# Designing a Minibinder Against a GPW/gp25 Family Protein

An exposed helix that mixes hydrophobic, polar and charged side chains poses a chemical problem: a binder must cover the greasy groups without stranding their polar neighbours away from water. The target here, a GPW/gp25 family protein from an uncultured Shewanella species, presents such a surface to the strands of a 93-residue minibinder.

Target sequence: MHKSFPFQINQYGHIQEADDDKHLRDMMEQILFTIPGERVNRPEFGCGVQLLVFGSIQAEMLSVKQSMIQIELQKYLGHLMQLQAVNITAHESQLDILIRYLPFVGDQAKEVVFTR

Starting binder: GKIFKIQKTSPLFDGNKKKEVNIEGEGEIKELEGITVAKLTVKVTSKDKIYIVNSHAILEKEDDKIKVYFALNFPKDSNISFVYGEAVVPIDN

Computed backbone of the complex, before any changes:
């Protein structure tokens, strides 16, 4: 559901800003964890990074997935934020993906970690 | 694998400043676990600074060309976060 139009942001600024950041993080999560082919309308969409924990975790494949994440995040979200860093940590059955970004709304760098 | 060349001018951010850089180099197409990628070695030139960057690019095949998508990461001391780019390479050698 849409919030009030932007001209009302000053009255609800902190609520609007938090809602926008949540939508940005939700999109990041979808980009990271959608497996290509899952979306009928956009079969190329998604990085499927959770699959790393089922295969051999090798440095070159981590580099490929890091590049894939950077490319997909920039491709879909680069108009909303400046992507600053992506770091993947993978061990045994756990995957941590750290993303640093600067939303164009709000002027403060943020950091999020997705764990699977 | 097949080798292709890249040459492109791209914007980047140095802190809050937007700059233009020239990107030129080579990619080698290879398969990794069912994914077609390119291993890139590129030279990035910004005014009087030169960086050699290694990365992996993602490929999309279209008709008679290949679209190449890449993200280039720079040393932490460089004040440069990364450079996103797209290029088109013809399929025939």
């Amino acid at each position: 559901m849409h919030k009030s139009f932007p001209f009302q942001i000053n009255q609800y600024g902190h609520i609007q800003e938090a809602d926008d950041d949540k939508h940005l993080r939700d999109m990041m999560e979808q980009i990271l964890f959608t497996i290509p082919g899952e979306r009928v309308n956009r079969p190329e969409f998604g990085c499927g990074v959770q699959l790393l924990v089922f295969g051999s975790i090798q440095a070159e494949m981590l580099s490929v997935k890091q590049s894939m994440i950077q490319i997909e995040l920039q491709k879909y979200l680069g108009h909303l934020m400046q992507l600053q860093a992506v770091n993947i940590t993978a061990h045994e059955s756990q995957l941590d993906i750290l993303i640093r970004y600067l939303p164009f709304v709000g002027d403060q760098a943020k950091e999020v970690v997705f764990t699977r | 694998g097949k080798i292709f060349k890249i040459q492109k001018t791209s914007p980047l951010f140095d802190g809050n400043k937007k700059k233009e850089v020239n990107i030129e180099g080579e990619g080698e197409i290879k398969e990794l676990e069912g994914i077609t990628v390119a291993k890139l070695t590129v030279k990035v030139t910004s005014k009087d600074k030169i960086y050699i960057v290694n990365s992996h690019a993602i490929l999309e095949k279209e008709d008679d060309k290949i679209k190449v998508y890449f993200a280039l990461n720079f040393p932490k001391d460089s004040n440069i976060s990364f450079v996103y780019g797209e290029a088109v390479v013809p399929i025939d050698n």

The site centres on the target's helical stretch from Glu60 to Lys75. All structures and binding changes come from computational prediction, not laboratory measurement. Each mutant is compared with the parent sequence, meaning the best design so far.

## 1. L32Q and F82Y

Binding-wise, the L32Q/F82Y mutant is predicted to be impaired. Binder Leu32 rests against target Glu60, which glutamine only grazes, and binder His56 loses its hydrogen bonds to target Glu60 and Ser63. The new tyrosine adds contacts with target Gln70 and Gln74, apparently without compensating.

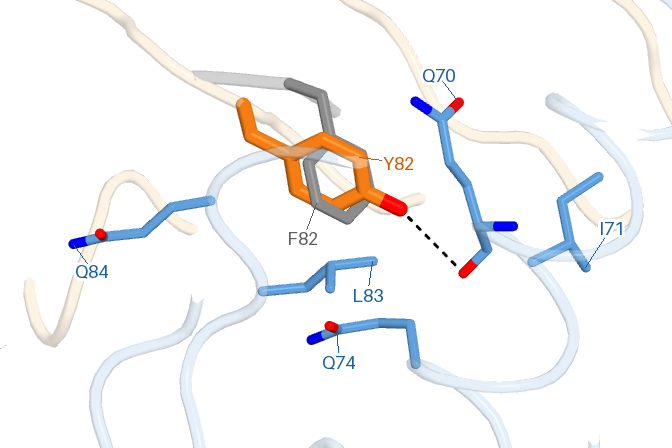
F82Y, with the old side chain gray, the new one orange, and target Gln70, Ile71, Gln74, Leu83 and Gln84 blue. Here and below, any dashes link polar atoms that lie close in one sampled model; the discussion ignores those that don't recur across predictions.

## 2. K30E and E33M

If K30E and E33M are applied, binding is expected to stay flat, so neither is kept. Binder Lys30's salt bridge to target Glu60 gives way to neighbouring like charges, while the methionine preserves contact with target Met61. New hydrophobic contacts nearby may offset the electrostatic cost.

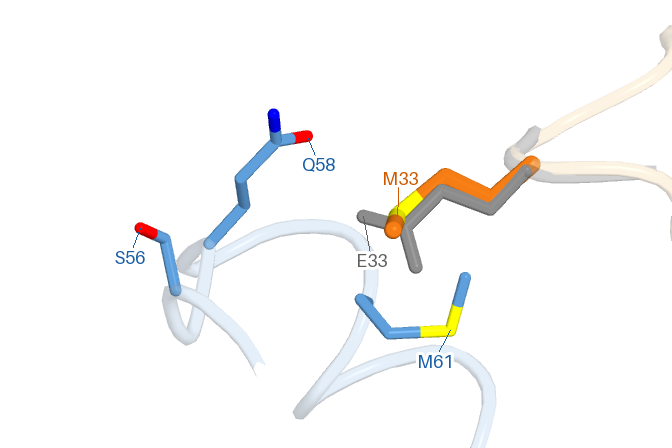
E33M beside target Ser56, Gln58 and Met61.

## 3. H56V and Y84S

H56V with Y84S seems to diminish predicted affinity sharply, leaving no reliable bound structure. Binder His56 hydrogen-bonds to target Glu60 and Ser63, and binder Tyr84 covers target Ile71 and Gln74. Valine's side chain cannot hydrogen-bond and serine covers little, so either swap could be responsible.

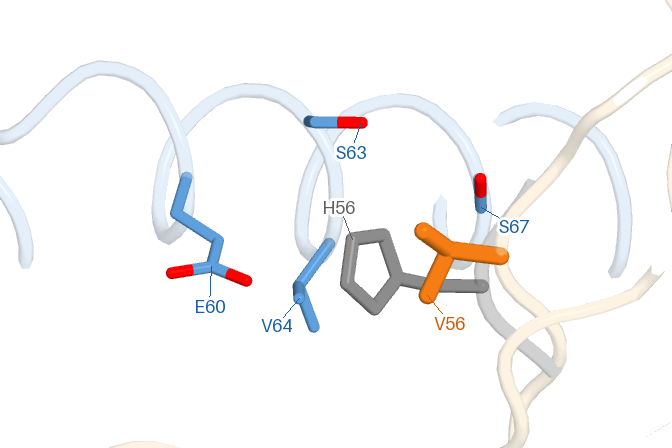
H56V with target Glu60, Ser63, Val64 and Ser67.

## 4. F13M and G15D

For F13M and G15D, computed binding moves in neither direction, and the parent sequence stands. Both swaps are peripheral: binder residue 13 only brushes target Gln82 before and after, and loop residue 15 finds no lasting partner.

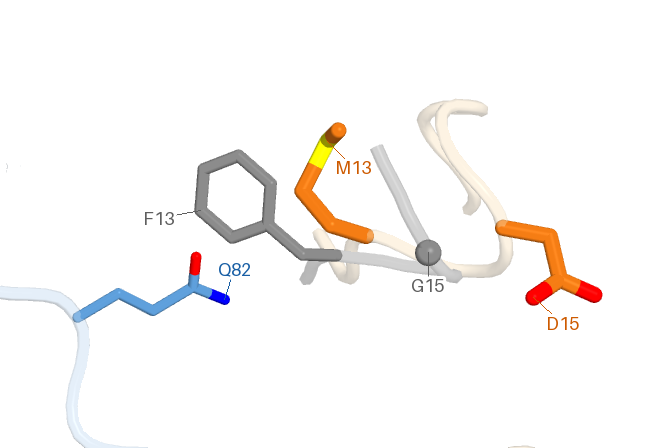
F13M and G15D with target Gln82.

## 5. H56L and S81V

In modelled binding, the H56L/S81V mutant is impaired. The leucine lies against target Ser63 and Val64 but gives up the histidine's hydrogen bonds, while the valine gains contact with target Gln84. Packing alone appears to be a poor substitute for polar interactions at binder position 56.

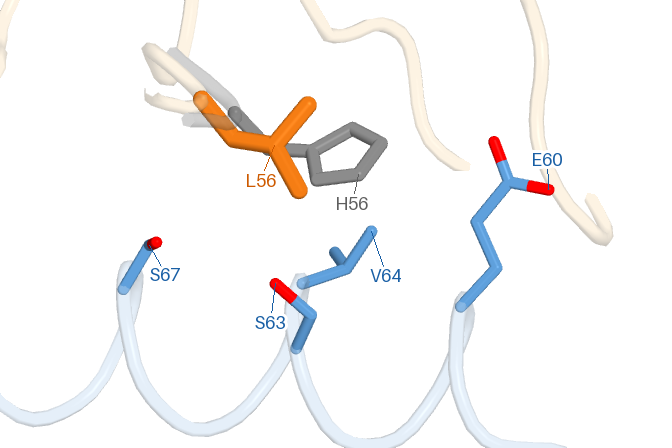
H56L among target Glu60, Ser63, Val64 and Ser67.

## 6. L32E and F82H

With L32E and F82H applied, binding is predicted to fall steeply, and the binder's placement becomes uncertain. The glutamate would put a negative charge beside target Glu60, and the histidine would offer target Leu83 a more polar ring than phenylalanine does. Both plausibly contribute.

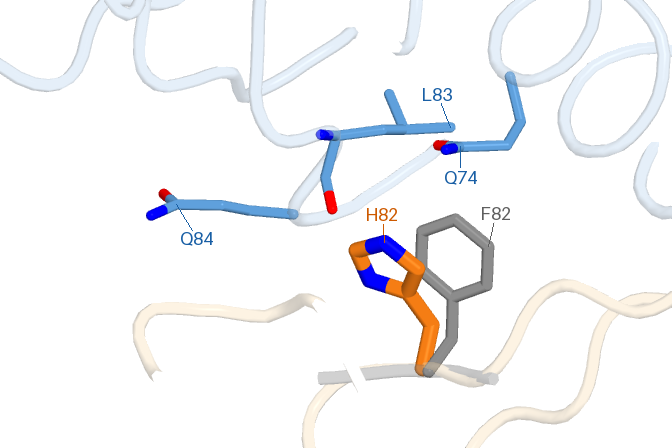
F82H, overlaid on the parent's pose, with target Gln74, Leu83 and Gln84.

## 7. E33D and H56Y

E33D with H56Y seems to enhance predicted affinity, and this mutant becomes the parent sequence. The tyrosine, on strand 4, keeps hydrogen bonds to target Glu60 and, through backbone, Ser67, while its ring covers target Ser63 and Val64. Binder Ser55 also gains a hydrogen bond to that Ser67. Since the aspartate simply retains contact with target Met61, tyrosine is the likelier contributor, though it is not tested alone.

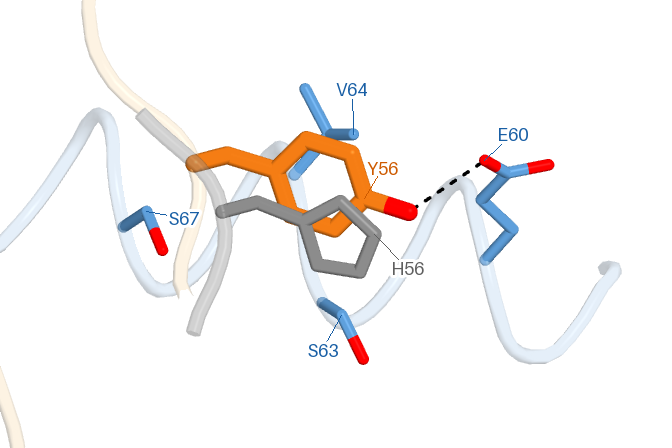
H56Y with target Glu60, Ser63, Val64 and Ser67.

## 8. Y84P and D92E

For Y84P and D92E, the direction of computed binding is upward, and both are carried forward. In this parent, binder Tyr84 touches only target Gln74, whereas proline's compact ring meets Gln70 and Ile71 as well. Binder Ser81 gains a hydrogen bond to target Gln82, although binder Ile58 and Phe82 lose packing. Proline often disrupts strands, but its closer fit may compensate here. Binder residue 92 makes no steady contact.

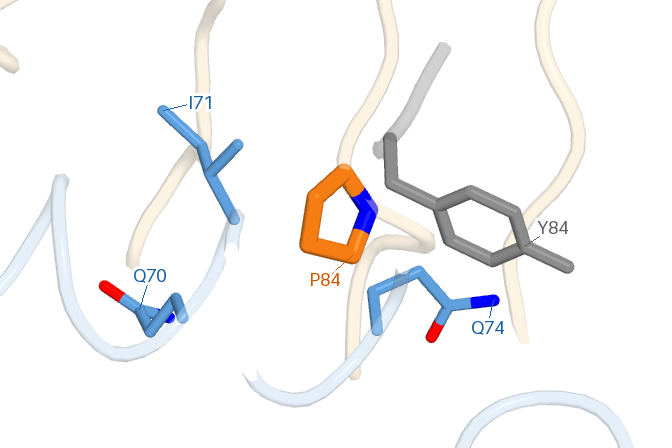
Y84P beside target Gln70, Ile71 and Gln74.

## 9. F13M and L32D

The F13M/L32D mutant is severely impaired in predicted binding, with no dependable complex. Aspartate, like glutamate earlier, would set an acid against target Glu60, making repulsion a reasonable explanation. F13M is tolerated in mutant 4, but binder Phe13 now leans on target Gln82, so that swap may also matter.

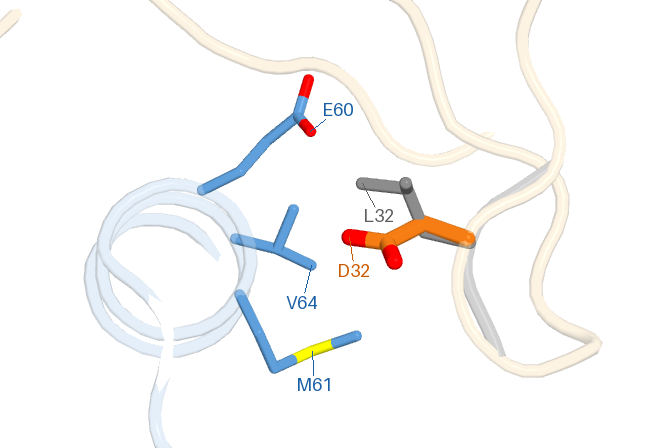
L32D, overlaid on the parent's pose, with target Glu60, Met61 and Val64.

## 10. F13Y and P84K

If F13Y and P84K are introduced, binding is expected to drop greatly, and no convincing arrangement emerges. Lysine would bring a flexible, charged chain to the proline's seat on target Ile71, perhaps too near target Lys75. The effect of adding a hydroxyl near target Gln82 cannot be separated from this.

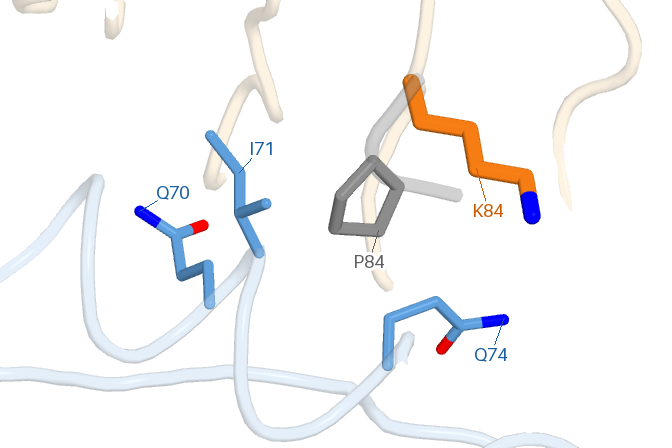
P84K with target Gln70, Ile71 and Gln74.

## 11. F13L and Y56M

F13L with Y56M appears to diminish modelled affinity greatly, leaving the binding mode unresolved. Methionine lacks the ring and hydroxyl with which binder Tyr56 engages target Glu60, a likely liability. The leucine also removes an aromatic ring from beside target Gln82.

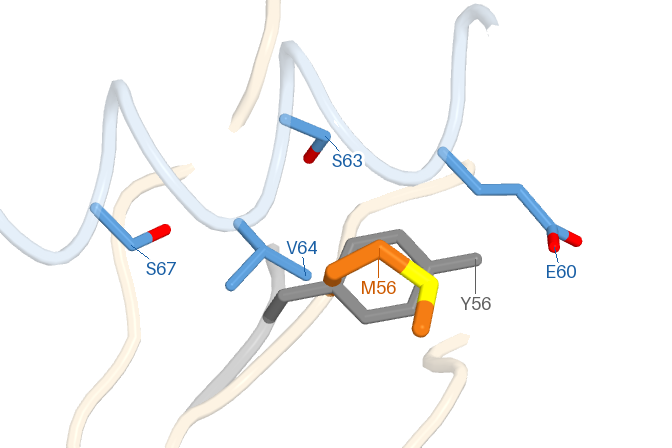
Y56M among target Glu60, Ser63, Val64 and Ser67.

## 12. I58H and F70L

For I58H and F70L, predicted binding shows no clear movement, and neither is adopted. The histidine reaches target Met68, where the isoleucine only skims target Val64 and Ile71, and binder residue 70 stays marginal. Lost polar contacts with target Glu60 and Ser67 may cancel the gain.

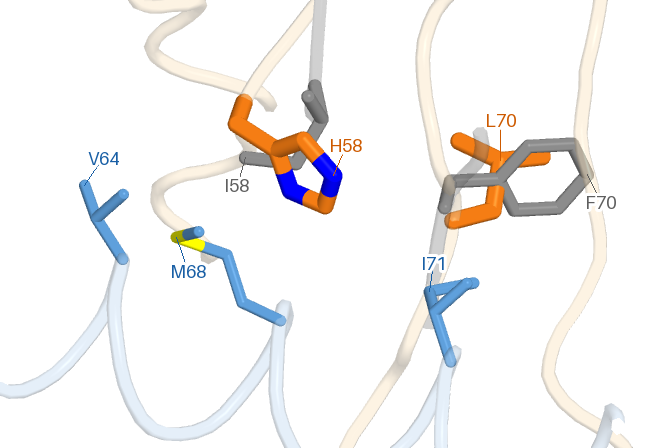
I58H and F70L with target Val64, Met68 and Ile71.

## 13. A71F and P84Y

Binding-wise, the A71F/P84Y mutant is predicted to be improved, and it becomes the parent sequence. On strand 5, binder Ala71 reaches only target Gln70, while phenylalanine also spans target Ile71, Gln74 and Leu83. The restored tyrosine lies along target Ile71, Gln74 and Lys75. The binder shifts, returning its Ile58 to target Met68 and Ile71 and giving up contacts with target Gln82. The two rings probably bury more hydrophobic surface together.

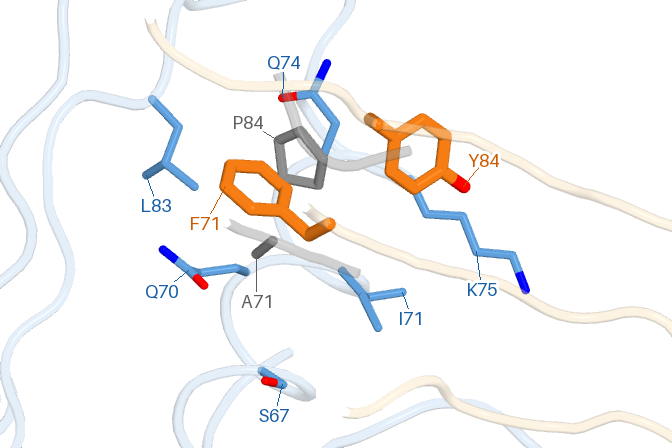
P84Y and A71F with target Ser67, Gln70, Ile71, Gln74, Lys75 and Leu83.

## 14. I80G and V88E

With I80G and V88E applied, computed binding stays level, so the parent sequence remains. Neither original residue holds a steady contact. The loop glycine only grazes the target around Leu83, and the glutamate finds no partner.

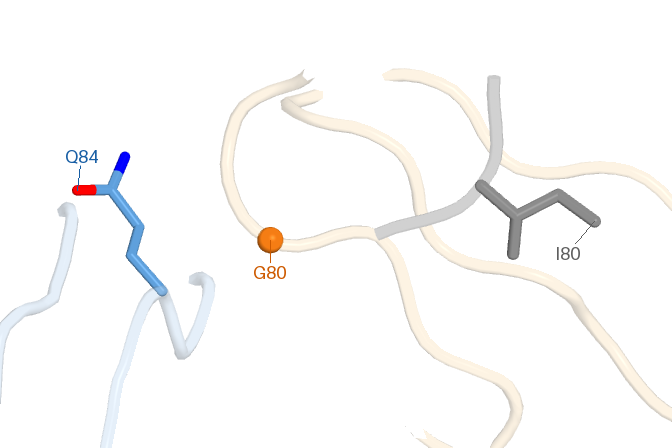
I80G near target Gln84, with the old binder overlaid on the new pose.

## 15. G15Q and K61I

G15Q with K61I seems to leave predicted affinity intact, and neither is retained. These binder positions, in a loop and on strand 4, make no lasting target contact before or after.

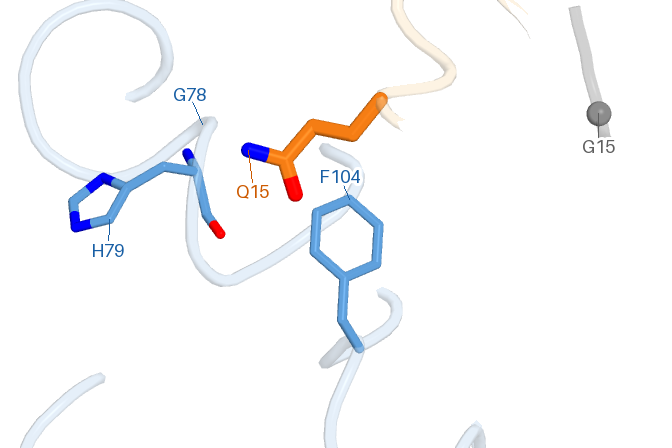
G15Q with target Gly78, His79 and Phe104, the old binder overlaid on the new pose.

## 16. Y56N and Y84F

For Y56N and Y84F, the modelled trend in binding is flat, leaving the parent sequence in place. Asparagine trades the hydrogen bond to target Glu60 for bonds to target Ser63 and Ser67, suggesting that a small polar residue can serve. Phenylalanine keeps binder Tyr84's packing partners, so that hydroxyl looks dispensable.

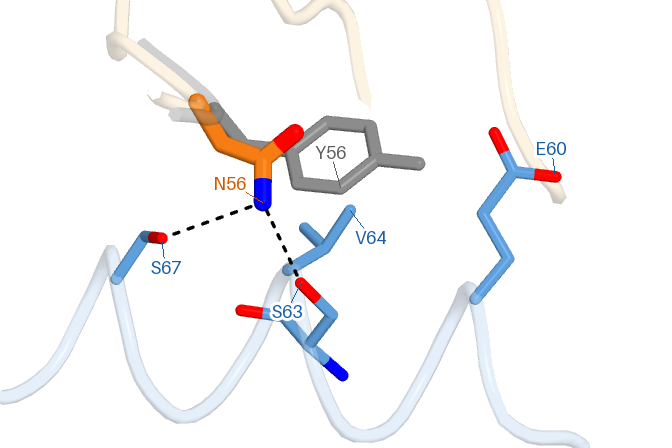
Y56N with target Glu60, Ser63, Val64 and Ser67.

## 17. Y56I and F82H

In computed binding, the Y56I/F82H mutant is heavily impaired. The isoleucine touches target Ser67 but abandons the tyrosine's contacts with target Glu60, Ser63 and Val64. The histidine loses the phenylalanine's contact with target Gln74. Both ends of the interface apparently loosen.

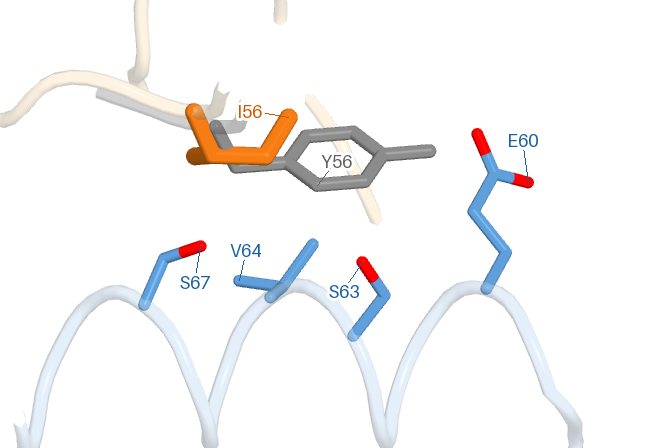
Y56I among target Glu60, Ser63, Val64 and Ser67.

## 18. F70K and N73Q

If F70K and N73Q are applied, binding is predicted to go down sharply. The lysine, replacing a ring that scarcely meets the target, hydrogen-bonds to target Ser67. The glutamine exchanges binder Asn73's bond to target Gln70 for bonds to target Asn87 and the Val86 backbone. The binder shifts and loses contacts with target Glu60 and Lys75, suggesting that the new bonds come at the expense of overall fit.

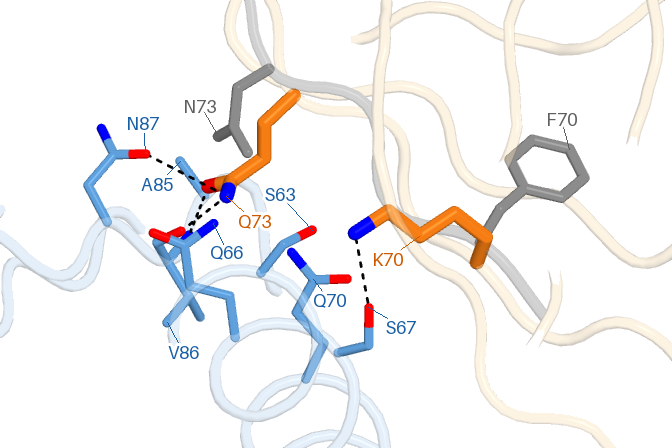
N73Q and F70K with target Ser67, Gln70, Val86 and Asn87, the old binder overlaid on the new pose.

## What the target asks of a binder

The best design is mutant 13, predicted to bind far better than the start, with a confidently modelled interface. It carries E33D, H56Y, A71F and D92E, position 84 having returned to tyrosine.

Final binder: GKIFKIQKTSPLFDGNKKKEVNIEGEGEIKELDGITVAKLTVKVTSKDKIYIVNSYAILEKEDDKIKVYFFLNFPKDSNISFVYGEAVVPIEN

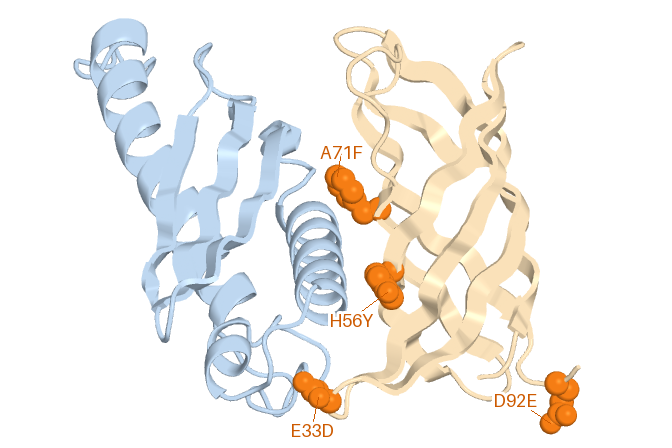
The final complex, with the target pale blue, the binder pale orange, and side chains that differ from the start as orange spheres.

Because the swaps come in pairs, individual preferences are inferences. At binder position 56, the predictions favor a side chain that both packs and hydrogen-bonds near target Glu60, Ser63 and Ser67. Tyrosine, histidine and asparagine serve, whereas every mutant with valine, leucine, isoleucine or methionine fares worse.

Around target Ile71 and Gln74, they favor rings: phenylalanine at binder position 71 alongside tyrosine or phenylalanine at 84, where proline also serves in an earlier parent. Binder Leu32, Asn73 and Phe82 are best retained, while the salt bridge from binder Lys30 appears negotiable.

The predictions disfavor glutamine and especially acids at binder position 32, serine or lysine at 84, histidine at 82, and F70K combined with N73Q. Overall, they favor polar partners for the start of the target's helical stretch and broad hydrophobic cover for its far end.